# Side-chain substitutions in a minibinder against SKIP34

A helical site offers a binder no deep pocket to fill. On the helical stretch of Protein SKIP34, from Pentapetalae, leucines, methionines and aromatic rings lie among charged and polar side chains, so a partner must cover nonpolar surface without stranding charges away from water.

Target sequence: MCYGNDRPPTRDDLFEAPPPQENEDRVMAVENLRDRLAETEARLERARAREAELSCCLDEMKKFVRVMEILESYLRRQYAEQQDRLARLYSSSSSSSSLLVGVSA

The starting binder had 72 residues and met the target with two helices.

Starting sequence: SNKVRKMESQIISLEKYIKRIFRLLRKKGRLNSKLAKVEPDSDEAEILEEQSNEVKLAIKATIGKAKAVANQ

Folding the sequences together gives this model.
């Protein structure tokens, strides 16, 4: 009918495994959980390291792009100023017929 | 995980555009060298100046695309 969960503290019981076998199962379960935790922690650490590596690489690429944008804008402005200076010089040196025409980069 | 994949995609795109910018800068240098060797106001000089302007515009456009990816 029912064997219940009542057991003599020190008596023999068909439902009970020997104490060494029960302890061995518990030790294996704890060891398995500990191994899974260690594996998860290792995966997390690798992911963090990868993220840091990529972030560093991205930052350097972003710095390069900003420098190139600034440099391109500066050179474009300097070219426009040089063209304006040339136009003034040609007008100054020839008052009636000088025509400065040009498109250049 | 999604953050890592996004960063990898950004790096791939930025590397592509940075390589293109360097290729275009080298082409601009070659065009400038050719321009120094031809007669000013010649037909050949006009063609080279137009090509140089096209490269200049391509550099500006490529920098803009790289900036857009960088700001994603």
């Amino acid at each position: 009918m029912c064997y219940g969960n009542d057991r003599p503290p020190t008596r023999d019981d068909l439902f009970e495994a020997p104490p060494p076998q029960e302890n061995e199962d518990r030790v294996m379960a704890v060891e398995n959980l500990r191994d899974r935790l260690a594996e998860t922690e290792a995966r997390l650490e690798r992911a963090r390291a990868r993220e840091a590596e990529l972030s560093c690489c991205l930052d350097e690429m972003k710095k390069f792009v900003r420098v190139m944008e600034i440099l391109e804008s500066y050179l474009r402005r300097q070219y426009a100023e040089q063209q304006d200076r040339l136009a003034r010089l040609y007008s100054s040196s020839s008052s009636s017929s000088s025509l400065l025409v040009g498109v250049s980069a | 995980s999604n953050k890592v994949r996004k960063m990898e995609s950004q790096i791939i795109s930025l590397e592509k555009y940075i390589k293109r910018i360097f290729r275009l800068l080298r082409k601009k240098g070659r065009l400038n060298s050719k321009l120094a060797k031809v007669e000013p106001d010649s037909d050949e000089a006009e063609i080279l100046e137009e090509q140089s302007n096209e490269v200049k515009l391509a550099i500006k456009a490529t920098i803009g695309k790289a900036k857009a990816v960088a700001n994603q």

All structures and outcomes described here were computed, and none was measured in an experiment. Each variant was made from the running best, initially the starting design, and compared with it.

## E8M/A70W

In the binder's first helix, E8 formed a salt bridge with target R50 and lay against L54. In its second helix, A70 touched target K62. The double variant ranked far lower and was set aside. It could not be placed reliably on the target. Losing the charge pair, adding a bulky indole, or both may have been responsible.

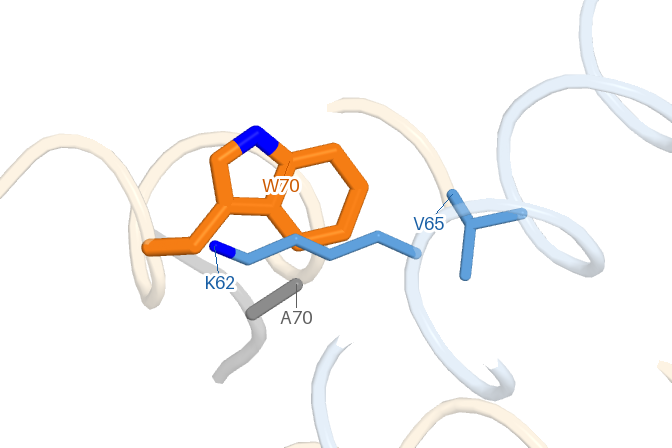
A70W is shown near target K62 and V65, with the old side chain gray, the new one orange and target residues blue. In every panel, a dashed line is a polar contact in that particular model; only those that persist from model to model count as bonds in the text.

## V4A/E46I

Binder V4, in the first helix, grazed target R50, E51 and L54, while binder E46, in the second, had no lasting contact. The ranking hardly moved, and neither substitution was kept. A4 still brushed target E51 and L54, and I46 found no partner. The salt bridge from binder K3 to target E51 disappeared, suggesting that this pair was dispensable.

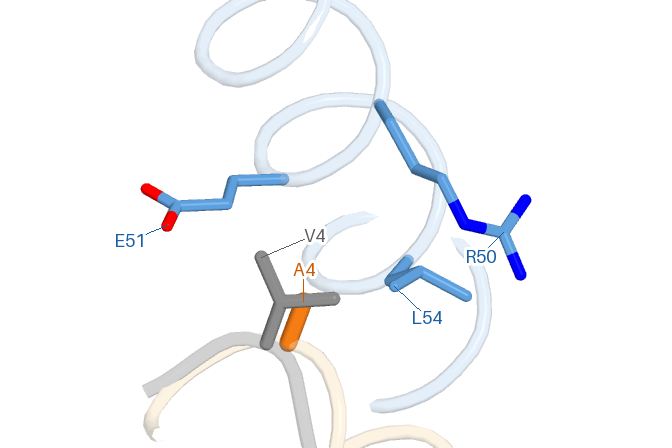
V4A is shown beside target R50, E51 and L54.

## A70Q

Glutamine replaced the small binder alanine resting against target K62. This variant was a poorer predicted binder and was dropped. Again the model found no dependable arrangement of the two chains. Since both variants with a larger residue here behaved that way, space near position 70 may be limited.

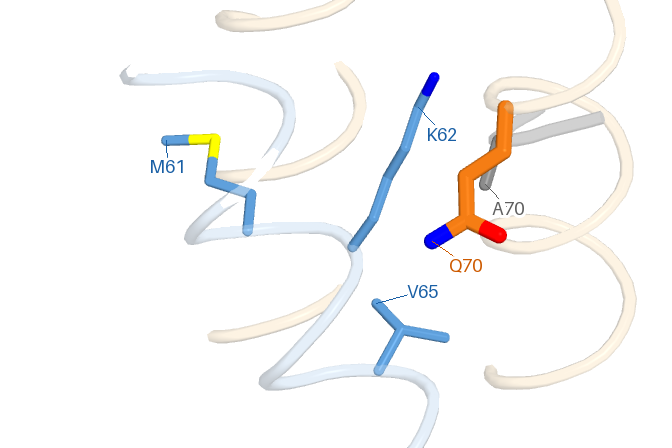
A70Q appears with target M61, K62 and V65.

## I18F

Binder I18 sat in the first helix against target M61 and F64. With phenylalanine there, the modelled interface improved, and the variant became the running best. F18 retained both neighbors and also reached target V65, although binder A66 and A70 lost their hold on target V65 and K62, respectively. The broad ring probably covered this nonpolar patch more fully than isoleucine could.

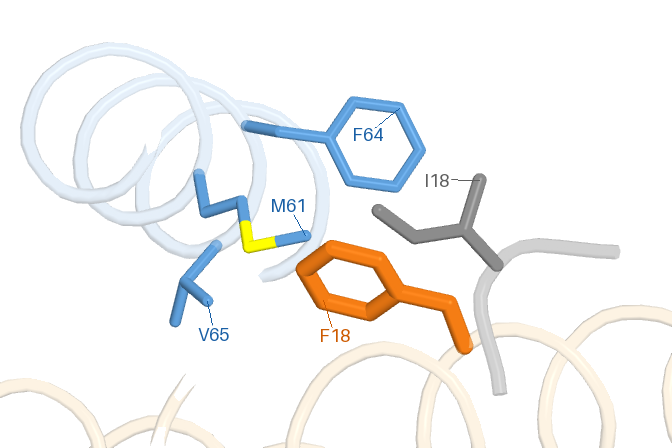
I18F is drawn with target M61, F64 and V65.

## E49I

Binder E49, in the second helix, had no persistent partner on the target. The isoleucine variant scored about level with the running best and was not retained. I49 made no steady contact either, so the added hydrophobic surface apparently had nothing to cover.

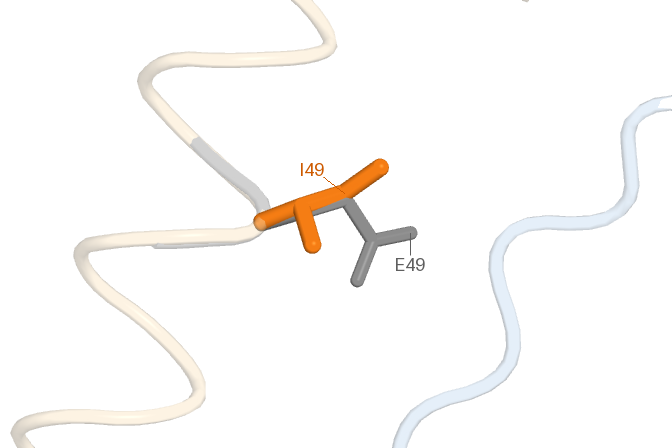
E49I is shown with the old binder laid onto the new pose and no target residue near enough to draw.

## E46I

This substitution, now made alone, replaced a second-helix glutamate that did not engage the target. Predicted binding was essentially unchanged, and E46 stayed. The isoleucine also remained unengaged, which likely explains the indifference.

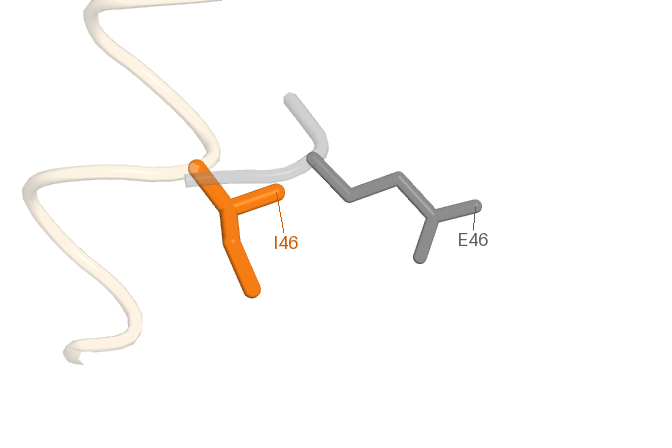
E46I is shown with no target residue close enough to include.

## I11V

Binder I11 nestled among target L54, C57, L58 and M61. Shortening it to valine left the ranking about the same, so the running best stood. V11 kept these neighbors except L54, which also slipped away from binder V4. The smaller branched side chain seems to have preserved the packing that mattered.

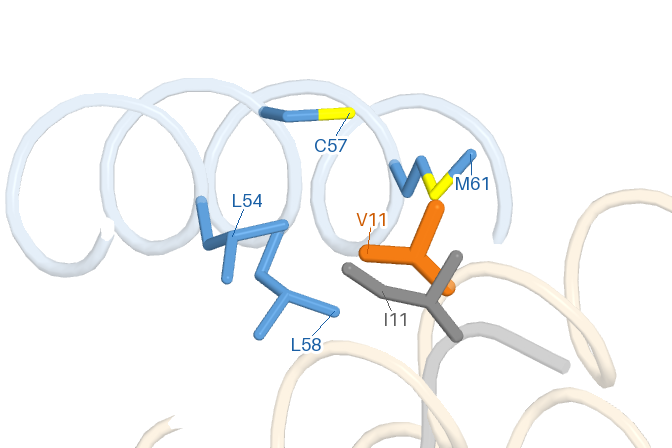
I11V is seen among target L54, C57, L58 and M61.

## F18Y

Tyrosine added a hydroxyl to the binder ring covering target M61, F64 and V65. The variant scored far below the running best, and F18 was retained. No trustworthy complex emerged. A plausible reason is that the hydroxyl would have to shed water on this nonpolar patch without gaining a hydrogen bond in return.

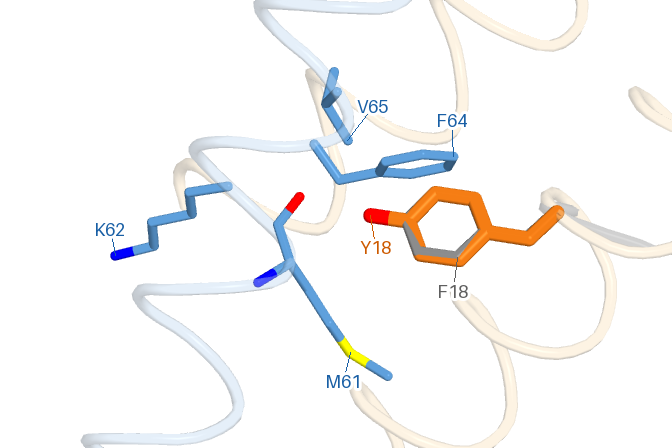
F18Y is shown with the variant laid onto the earlier design's pose, beside target M61, K62, F64 and V65.

## F22I

One turn farther along the first helix, binder F22 leaned on target F64. The modelled interaction got weaker with isoleucine, which was discarded. I22 had no lasting contact, perhaps because a shorter, branched side chain could not reach as far as the ring.

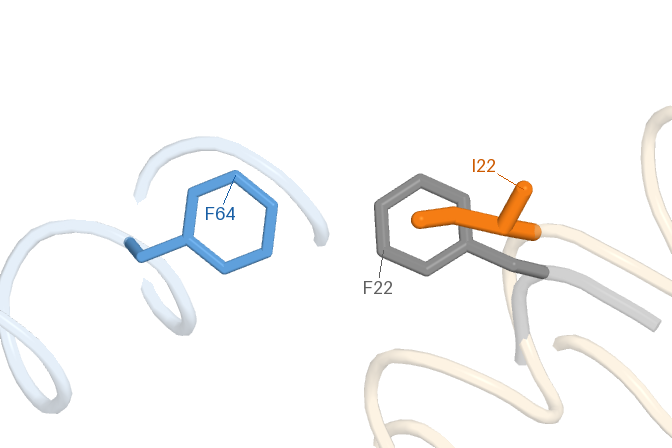
F22I appears alongside target F64.

## K67Y

Binder K67, late in the second helix, lay along target V65 and E69 and formed a salt bridge with the latter. The modelled interface deteriorated sharply with tyrosine, so lysine stayed. Y67 touched the same residues, but the salt bridge was gone, as was the contact between binder V4 and target L54. Because local packing survived, the missing positive charge is the likeliest cause.

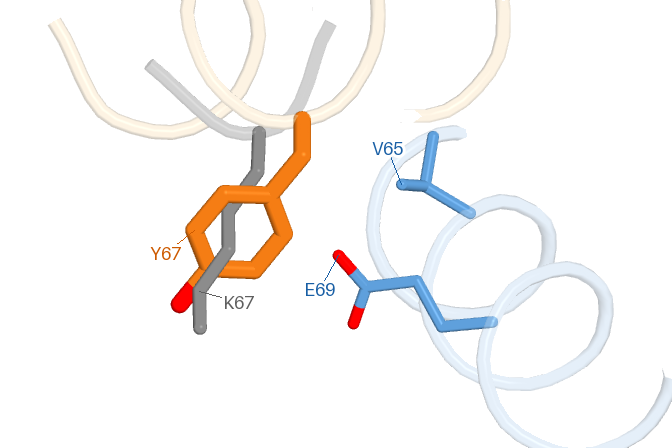
K67Y is drawn with target V65 and E69.

## K56I

Midway along the second helix, binder K56 only skimmed target Y79. The isoleucine variant ranked higher and took over as the running best. I56 settled against target L75, R76 and Y79. Elsewhere, binder L25, N53 and I59 gained contacts with target L71, Y79 and E72, respectively. Replacing a charge near the target's arginine with a compact hydrophobic group probably let the helices sit closer.

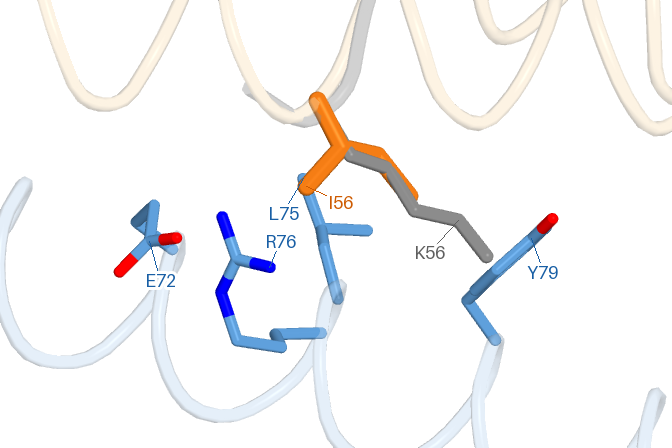
K56I is shown with target E72, L75, R76 and Y79, with the old binder laid onto the new pose.

## E49K/I59K

Binder E49 now lightly touched target Y79, Q82 and Q83, and binder I59 rested on target E72. With lysine at both positions, the design ranked lower and was not carried forward. K49 had no stable contact, and K59 merely grazed target E72 despite their opposite charges. Binder Q10, L25 and N53 also lost packing contacts. The interface appears to have loosened, though neither lysine can be blamed individually.

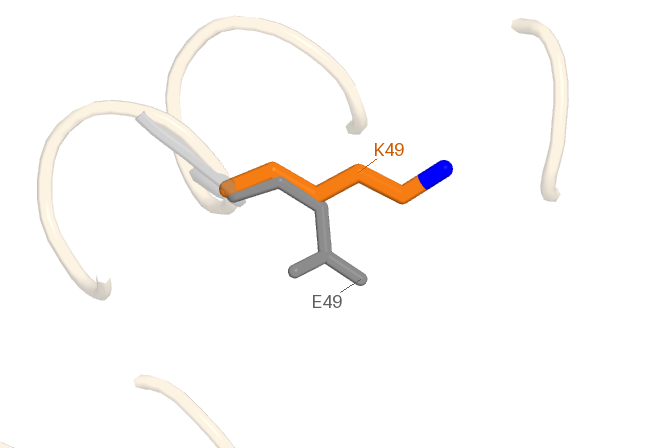
E49K is shown with the old binder overlaid on the new pose and no target residue within drawing range.

## F22Y

The binder phenylalanine next to target F64 was changed to tyrosine. The variant scored roughly even with the running best, which kept F22. Like I22, Y22 lacked a steady contact, so the contacts do not explain why the two fared differently. Aromatic shape may matter here.

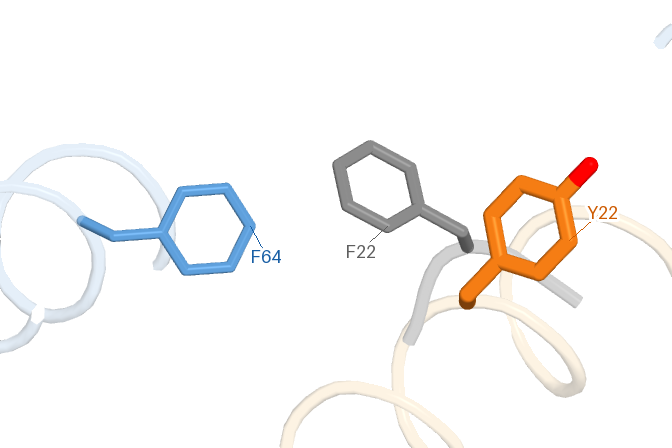
F22Y is seen next to target F64.

## E49I/K60I

Binder E49 still skirted target Y79, Q82 and Q83. Binder K60 touched target E72 but sat near the like charge of target R76. The two isoleucines together gave a better predicted binder, which became the running best.

I49 packed against target Q82, R85 and L86, and I60 against target E72, L75 and R76. Binder K28 met target L75 and hydrogen-bonded to Q78, and the backbone of binder P40 hydrogen-bonded to target R85. Binder I56, I59 and I63 gave up contacts with target R76, E72 and E69, respectively.

Relief of repulsion and longer nonpolar coverage are both plausible reasons. E49I alone had been neutral, but that was before K56I, so the credit cannot be divided.

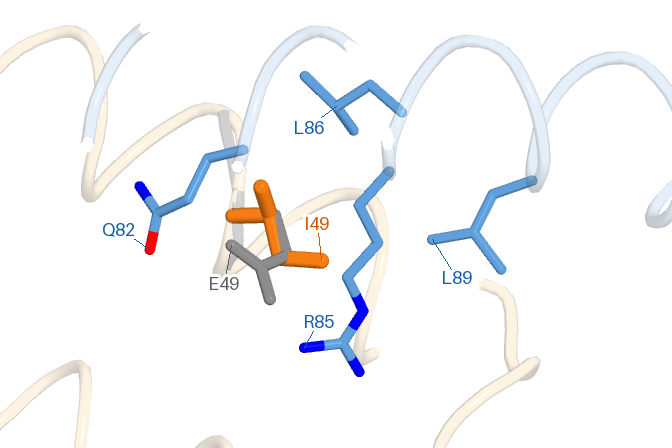
E49I is shown with target Q82, R85, L86 and L89, with the old binder laid onto the new pose.

## E15Q

Binder E15, in the first helix, bordered target M61. Exchanging its carboxylate for an amide made no appreciable difference to the ranking, and the change was not adopted. Q15 held the same contact, which presumably depended on side-chain shape more than on charge.

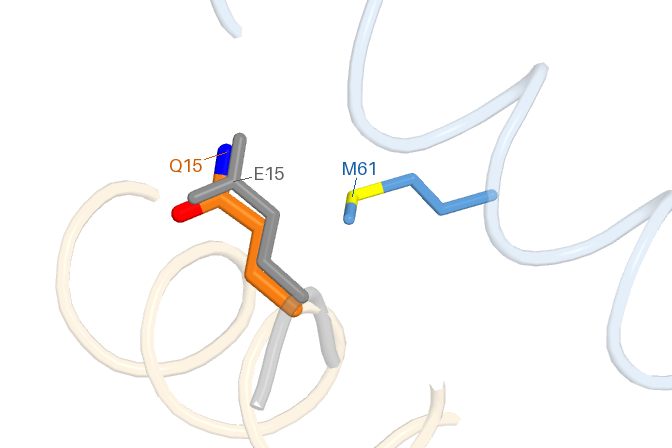
E15Q is drawn beside target M61.

## L57E

Binder L57, in the second helix, lay against target Y79. With glutamate, the modelled interaction was about as strong as before, and leucine remained. E57 still touched the tyrosine and added a hydrogen bond to it, a gain perhaps offset by the cost of partly burying a charge.

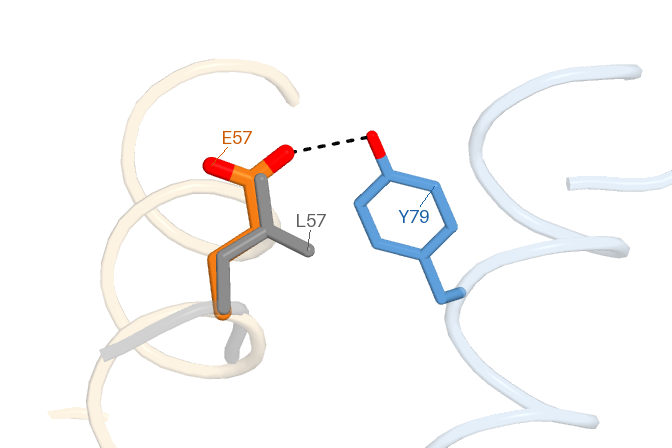
L57E appears with target Y79.

## I18F/E49I/K56I/K60I

The overall best design carried these four substitutions. It ranked far higher than the start, and its interface was predicted with confidence.

Final sequence: SNKVRKMESQIISLEKYFKRIFRLLRKKGRLNSKLAKVEPDSDEAEILIEQSNEVILAIIATIGKAKAVANQ

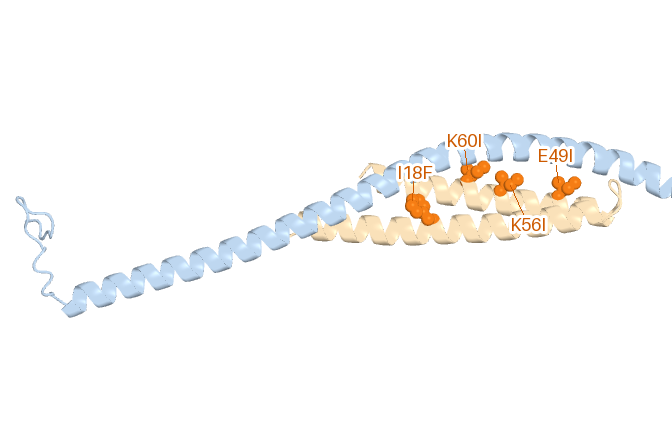
The whole final complex is shown with the target pale blue, the binder pale orange and the side chains that differ from the start as orange spheres.

The predictions favor a long hydrophobic seam along this target. In the binder's first helix, M7, I11, L14 and F18 cover the target's nonpolar face from L54 to V65. Position 18 did best with phenylalanine, position 11 tolerated valine, and position 22 preferred an aromatic ring to isoleucine. In the second helix, isoleucines at 49, 56, 59, 60 and 63 continue the seam over target M68 to L86.

Along the edges, the models favor a positive charge at binder position 67, whose salt bridge shifted from target E69 to E72 in the final complex. They also retain binder E8 opposite target R50, although that pair was never tested alone. They disfavor tyrosine at binder positions 18 and 67, a larger residue at 70, and lysines at 49 and 59 together.